# A nanobody against a CUT domain-containing protein

The target was a CUT domain-containing protein from Lophotrochozoa.

Target sequence: QQHLEAHLNISTEELVKRVREFLGRFSISQRLFGEKVLGLSQGSVSDLLARPKPWCVLTQKGREPFARMKMFLEDQDG

Starting nanobody, numbered sequentially: QVQLVESGGGMVQPGGSLRLSCAASGFVFILYPMSWVRRAPGKGPEWVSTIYLSPGSVNYADSVKGRFTISRDNAKNTLYLQMNSLKPEDTALYYCAATLKVVGEYHWGQGTQVTVSS

Predicted starting complex, target first:
Amino acid sequence: QQHLEAHLNISTEELVKRVREFLGRFSISQRLFGEKVLGLSQGSVSDLLARPKPWCVLTQKGREPFARMKMFLEDQDG
Amino acid sequence: QVQLVESGGGMVQPGGSLRLSCAASGFVFILYPMSWVRRAPGKGPEWVSTIYLSPGSVNYADSVKGRFTISRDNAKNTLYLQMNSLKPEDTALYYCAATLKVVGEYHWGQGTQVTVSS
């Protein structure tokens, strides 16, 4: 099984804000983004984007979607 | 199932132009950075250009800068490469590629042949 590791502390609030702005700007549904990029159901991605917990209180598993968000946004910054 | 189908290749004289297209299906096109990669006879793959979703975010290999223009139409799920001022060294099989690094997806088409000769 593959695991994503984050090397940096990140503000989950700021990251989610950037993701929401990106999805809105390009009319990408939260469902498709969550399923394809985050591996999360629509309900889970909606909750995570609406109420992100601070990085410092998250478990390693709970951090994975945020690390994926950061990786996705960086992949778009060619 | 993911499909990338390139078209628009052909034979052209030096100094000529061609426009390549890549029709994409089976994935959420708008989420993927898209690239052109070429393979000349007897040589390994050479990256040509990449276009991202972010406006104005394009990169080119030095060998094609100023001559090639990459573009995409997200509504039509199509990637393009406008090739101008073609040279014999541009002769190659041109592949369309879609890459989404966060999930480890790398997809390639079967290529379209471009031949530049007198």
């Amino acid at each position: 099984q593959q695991h994503l590791e984050a090397h940096l502390n990140i503000s989950t609030e700021e990251l989610v804000k950037r993701v929401r702005e990106f999805l809105g700007r390009f009319s990408i549904s939260q469902r498709l983004f969550g399923e394809k990029v985050l591996g999360l159901s629509q309900g889970s991605v909606s909750d995570l984007l609406a109420r992100p917990k601070p990085w410092c209180v998250l478990t390693q598993k709970g951090r994975e979607p945020f690390a994926r968000m950061k990786m996705f946004l960086e992949d778009q910054d060619g | 199932q993911v499909q990338l189908v390139e078209s628009g290749g052909g034979m052209v004289q030096p100094g000529g132009s061609l426009r390549l297209s890549c029709a994409a299906s089976g994935f959420v096109f708008i989420l993927y950075p898209m690239s052109w990669v070429r393979r000349a006879p007897g040589k390994g793959p050479e990256w040509v250009s990449t276009i991202y979703l972010s406006p104005g975010s394009v990169n080119y290999a030095d060998s094609v800068k100023g001559r090639f223009t990459i573009s995409r139409d997200n509504a039509k799920n199509t990637l393009y490469l406008q090739m101008n001022s073609l040279k014999p060294e541009d002769t190659a099989l041109y592949y369309c590629a879609a890459t989404l690094k966060v999930v480890g997806e790398y997809h390639w088409g079967q290529g379209t042949q471009v031949t530049v000769s007198s």

All structures, and all judgments of whether a mutation strengthened or weakened binding, were computed rather than measured.

## 1. L31Y and V102Y

Think of L31Y with V102Y as a large predicted downgrade to binding. In the starting design, the first incumbent, Leu31 of CDR1 lay against the target's Ile28, Lys36 and Phe72, and Val102 of CDR3 against its Val37, Arg68 and Met71. The variant could not be placed reliably; tyrosine may have been too bulky at either site.

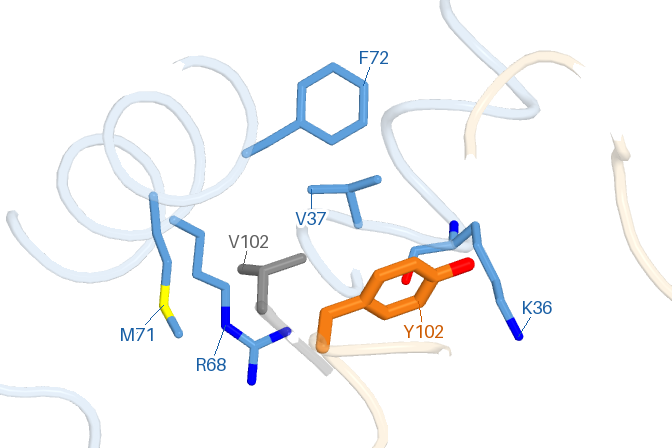
V102Y overlaid on the incumbent's pose, with the old side chain gray, the new one orange, and target Val37, Arg68 and Met71 among the blue residues. Only one of the repeated predictions is pictured each time, with dashes for its possible hydrogen bonds; a bond that most other predictions lack is treated as absent in the text.

## 2. L53I and V103E

The L53I/V103E variant bound far worse, by prediction. Leu53 of CDR2 had touched target Phe22 and Phe26, and Val103 of CDR3 had rested on target Val37. No dependable complex emerged, although a charge beside nonpolar Val37 was a plausible liability.

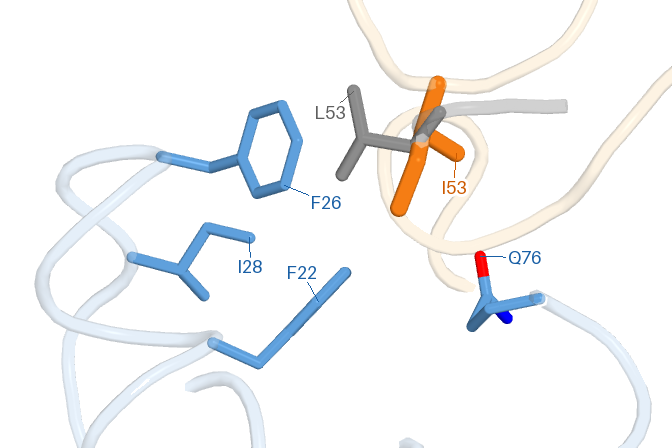
L53I beside target Phe22, Phe26, Ile28 and Gln76.

## 3. S54D and V103T

Following S54D and V103T, the nanobody was expected to bind less tightly. Its Ser54, in CDR2, had hydrogen-bonded to the backbone of target Gln76. Threonine kept valine's shape but added a hydroxyl, perhaps unwelcome against target Val37; the binding geometry was too uncertain to tell.

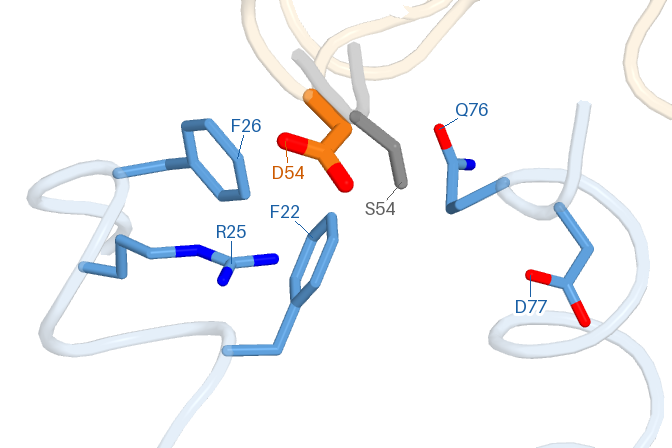
S54D near target Arg25, Phe26 and Gln76.

## 4. Y52W and V102E

Introduced together, Y52W and V102E gave a severely compromised computed affinity. Tyr52 of CDR2 had lain along target Asp75, Gln76 and Gly78. With no credible arrangement to inspect, both the larger ring and the loss of valine's nonpolar contact with target Val37 and Met71 remained possible causes.

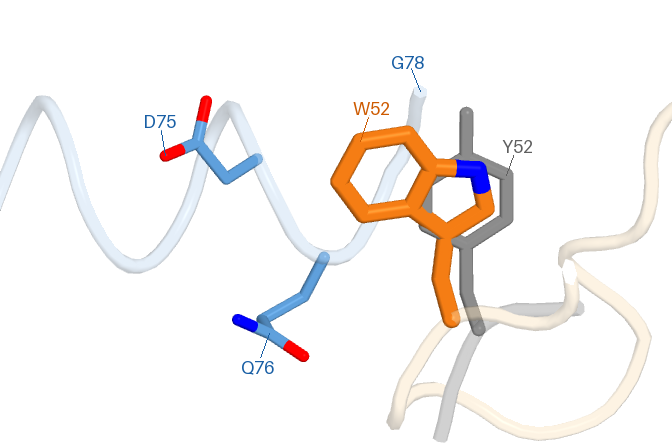
Y52W with target Asp75, Gln76 and Gly78.

## 5. I30T and V103P

For I30T and V103P, the consequence was that predicted binding worsened sharply. Ile30 of CDR1 had leaned on target Ile28. The variant found no convincing placement; threonine offered less hydrophobic surface, and proline may have distorted CDR3.

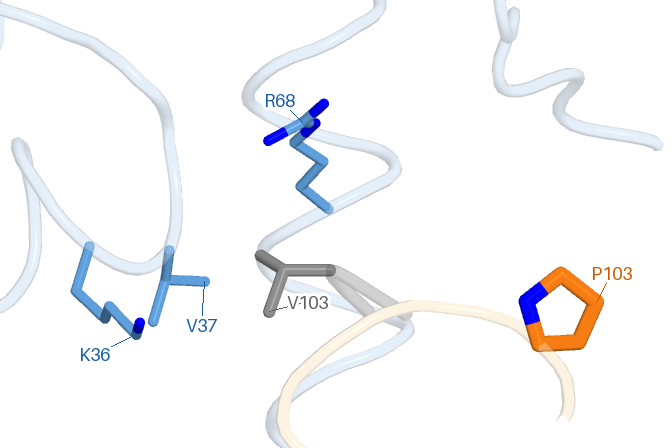
V103P overlaid on the incumbent's pose, near target Lys36, Val37 and Arg68.

## 6. P33S and V103F

The P33S and V103F mutations seemed to hurt modelled binding. Pro33 of CDR1 had only grazed target Asp75 and Gln76, and the new contacts could not be established. Serine might have loosened the loop, or phenylalanine, though hydrophobic, might have been too large beside target Val37.

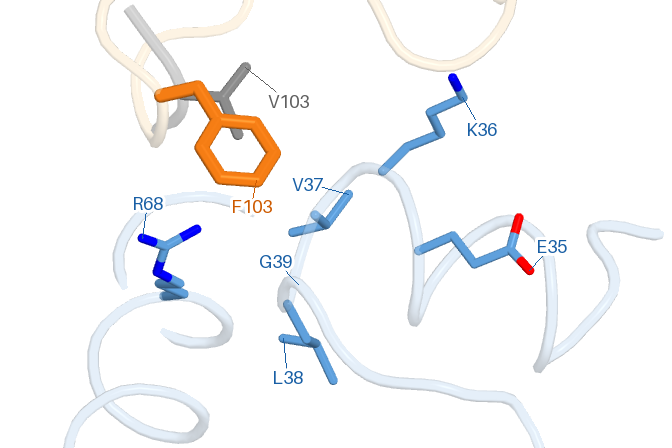
V103F amid target Lys36, Val37, Leu38 and Arg68.

## 7. L100N and V103E

L100N with V103E amounted to a large predicted downgrade. Leu100 of CDR3 had contacted target Lys36 and Phe72. Both mutations made nonpolar contact residues polar, which could explain why no trustworthy binding mode appeared.

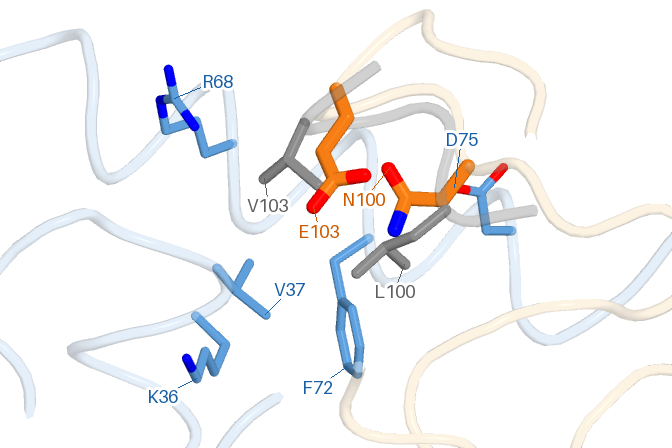
L100N and V103E with target Lys36, Val37 and Phe72.

## 8. P33T and Y52R

The P33T/Y52R variant was predicted to bind better and became the incumbent. The binder's Arg52 kept tyrosine's packing against target Gln76 and Gly78 and hydrogen-bonded to the backbone of target Asp75. The binder's Thr33 made no lasting contact, and its Leu31 lost a backbone hydrogen bond to target Gln76. Arginine, a long donor suited to reaching backbone carbonyls, was the likelier contributor, but it was not tested alone.

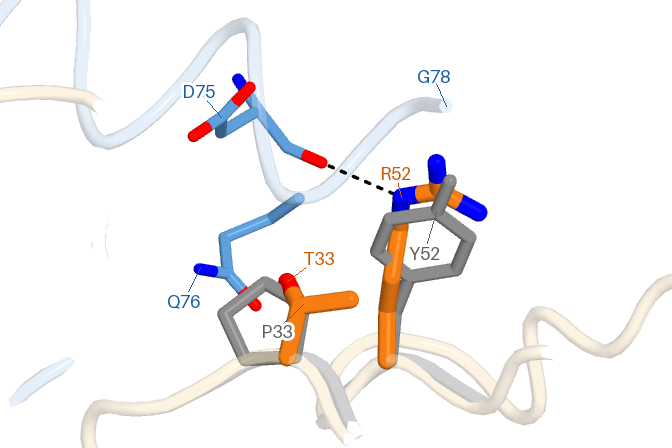
Y52R and P33T with target Asp75, Gln76 and Gly78.

## 9. L53I and S54D

Following L53I and S54D, the nanobody was expected to bind more tightly, and both mutations were carried forward. Its Ile53 retained target Phe22 and Phe26 and extended its packing to target Phe72 and Gln76. Its Ser54, by then only marginally in contact, gave way to an aspartate that formed a salt bridge with target Arg25 and lay against target Phe26.

Both mutations had appeared in losing variants, 2 and 3. That cast suspicion on their former partners at binder position 103, although the background had also changed.

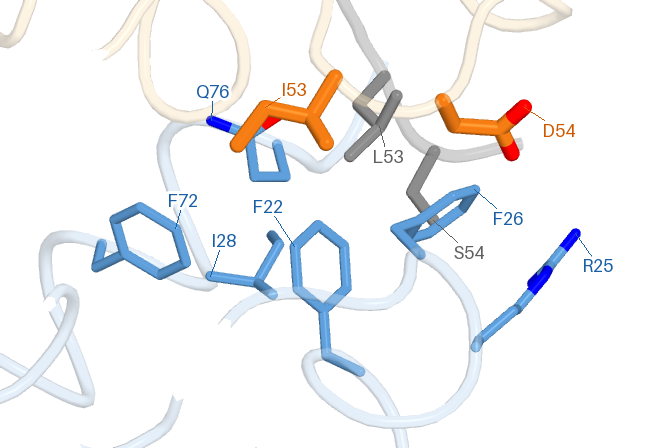
L53I and S54D with target Phe22, Arg25, Phe26 and Phe72.

## 10. S57Y and K101Y

Introduced into the incumbent, S57Y and K101Y compromised the predicted affinity. In CDR2, Tyr57 reached target Asp77, whereas serine had merely skimmed the surface. In CDR3, however, Tyr101 largely gave up lysine's contact with target Asp75. Losing that contact, and a positive charge near the acid, may have outweighed the gain.

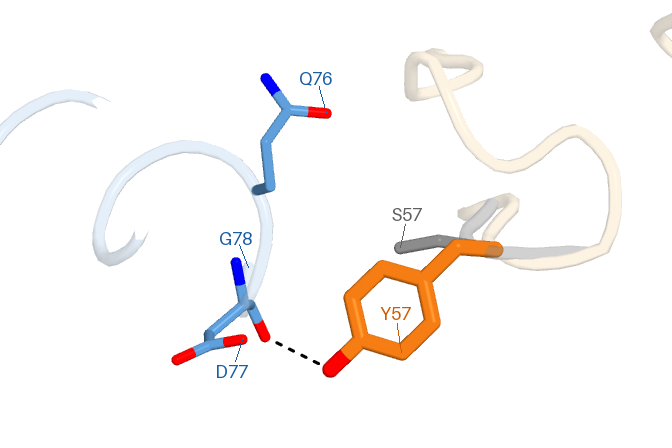
S57Y beside target Gln76, Asp77 and Gly78.

## 11. V28A and Y32F

With V28A and Y32F, both in CDR1, computed binding improved, and the variant became the incumbent. The binder's Ala28 settled against target Leu32, which valine had only brushed, and its Leu31 gained the same partner. Meanwhile target Lys36 lost its hydrogen bond and packing with binder Tyr32, its contact with binder Leu100 and its salt bridge with binder Glu105. The new phenylalanine had no consistent partner.

Closer hydrophobic packing may have been worth more than these polar links, but the contacts did not fully explain the gain.

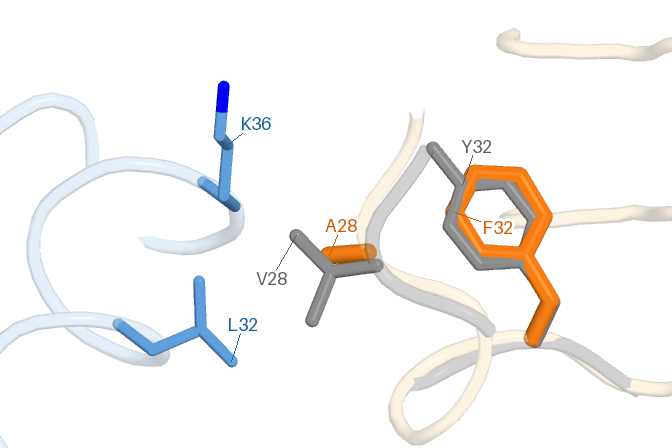
V28A and Y32F with target Leu32 and Lys36.

## 12. R52H and D54Y

The R52H and D54Y mutations seemed to hurt predicted binding badly. The binder's His52 preserved arginine's contacts, and its Ser57 gained a hydrogen bond to the backbone of target Gln76. Its Tyr54 spread over target Phe22, Arg25, Phe26 and Gln76 but could not form the salt bridge, suggesting that broader packing was no substitute for charge pairing.

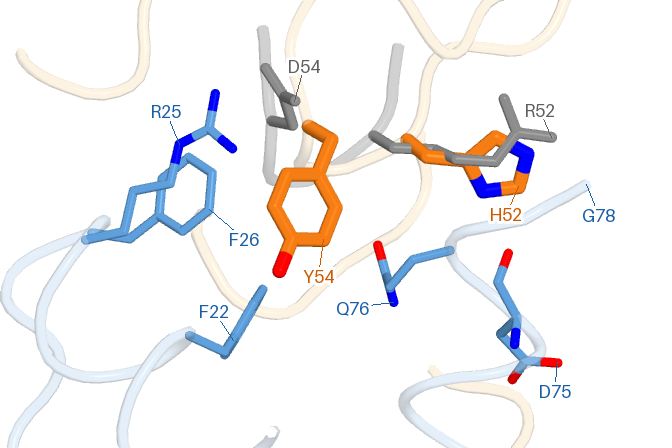
D54Y and R52H with target Arg25, Phe26, Asp75 and Gln76.

## 13. D54S and V103N

Think of D54S with V103N as a steep downgrade in modelled binding. The binder's Ser54 still touched target Phe26 but lacked the salt bridge. Its Asn103 exchanged packing on target Val37 for hydrogen bonds to the target's Arg68 and Lys36 backbone. Such bonds must compete with water, and apparently did not repay the losses.

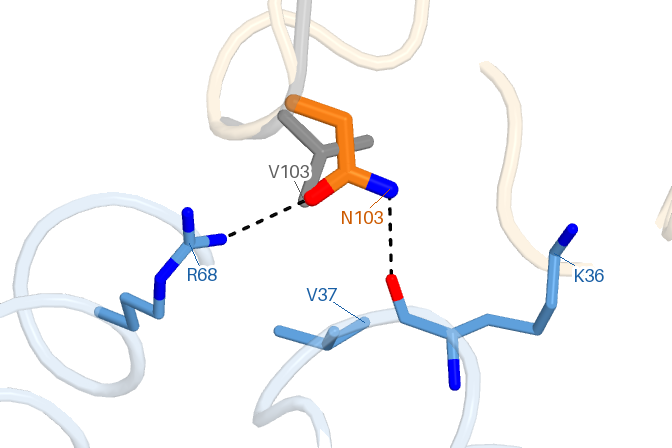
V103N with target Lys36, Val37 and Arg68.

## 14. I53L and D54R

The I53L/D54R variant bound worse in the predictions. The binder's Leu53 kept target Phe22 and Phe26 but lost isoleucine's packing with target Ile28, Phe72 and Gln76. Its Arg54 formed a salt bridge with target Asp77, yet sat close to the like charge of target Arg25. Repulsion and reduced packing could both have contributed, despite a restored bridge between binder Glu105 and target Lys36.

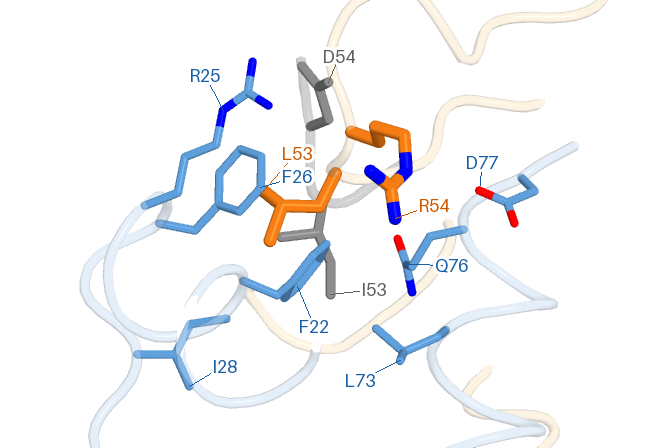
I53L and D54R with target Phe22, Arg25, Phe26 and Asp77.

## 15. L31W and T33L

Following L31W and T33L, the nanobody was expected to bind far less tightly. Its Leu31 had nestled among target Ile28, Leu32, Lys36, Val37 and Phe72, while its Thr33 scarcely reached target Gln76. Tryptophan may have overfilled the leucine's site, but no reliable structure was available to show this.

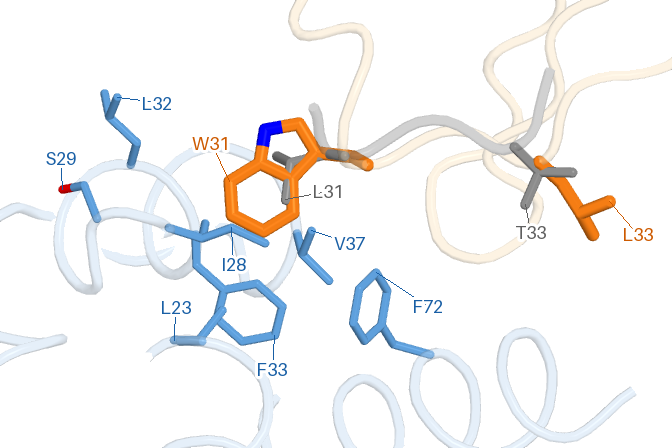
L31W and T33L with target Ile28, Leu32, Val37 and Phe72.

## 16. P55L and K101N

Once introduced, P55L and K101N lowered the computed affinity. Pro55 of CDR2 had rested on target Phe26, whereas leucine found no stable contact, and the binder's Asn101 hardly met target Asp75. The binder's Val102 regained contact with target Val37, but its Asp54 lost the salt bridge, hinting that proline had held this neighbor in position.

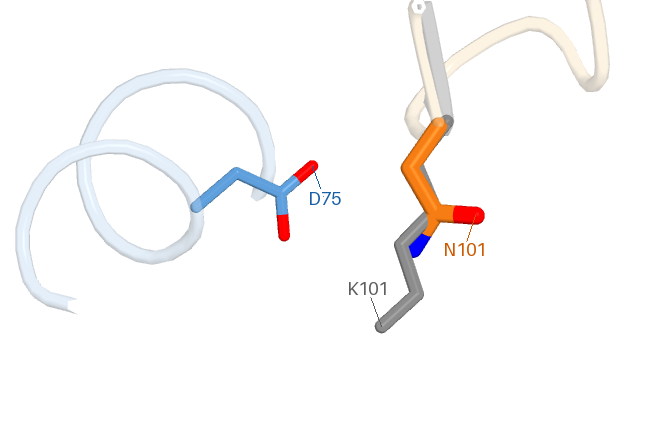
K101N beside target Asp75.

## 17. A28T and D54G

For A28T and D54G, the predicted consequence was weaker binding. The binder's Thr28 only brushed target Leu32, and its Leu31 lost that contact, while its Gly54 gave up the salt bridge and most contact with target Phe26. Target Lys36 engaged binder Phe32 and Glu105, seemingly without making up the difference.

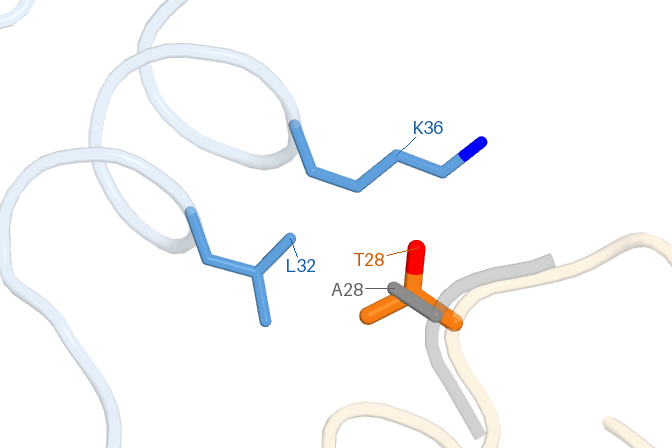
A28T near target Leu32 and Lys36.

## What the predictions favored

The best design was variant 11, carrying V28A, Y32F, P33T, Y52R, L53I and S54D. It was predicted to bind far better than the starting nanobody, through a confidently modelled interface.

Final sequence: QVQLVESGGGMVQPGGSLRLSCAASGFAFILFTMSWVRRAPGKGPEWVSTIRIDPGSVNYADSVKGRFTISRDNAKNTLYLQMNSLKPEDTALYYCAATLKVVGEYHWGQGTQVTVSS

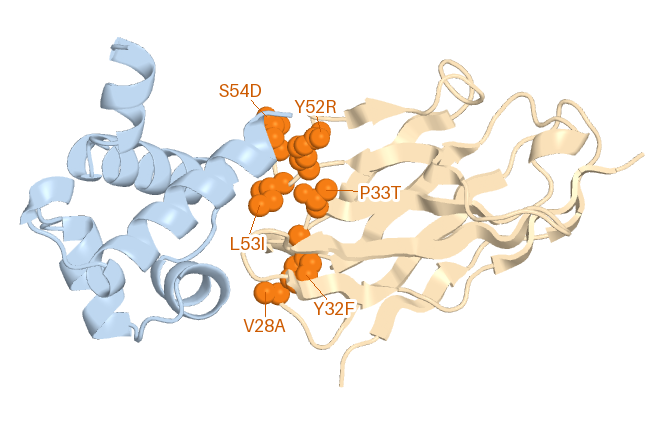
The final complex, with the target pale blue, the binder pale orange, and side chains that differ from the start as orange spheres.

The predictions favored moderately sized aliphatic side chains against the target's nonpolar surface. Binder Leu31 and Ile53 were central, the first among target Ile28, Leu32, Val37 and Phe72, the second against target Phe22, Phe26 and Phe72. The binder's small Ala28, with its Ile30, Leu100, Val102 and Val103, extended this packing.

Polar groups were favored where they had particular partners: an acid at binder position 54 for target Arg25, with Pro55 beside it in the loop; a hydrogen-bond donor at position 52 for the backbone of target Asp75; and lysine at position 101 against that same aspartate. Polar links to target Lys36 appeared dispensable.

Because mutations came in pairs, individual blame remained an inference. Within that limit, the predictions argued against large aromatics at binder positions 31 and 102, polar replacements at 100 and 102, polar, aromatic or proline replacements at 103, and giving up the salt bridge between binder Asp54 and target Arg25.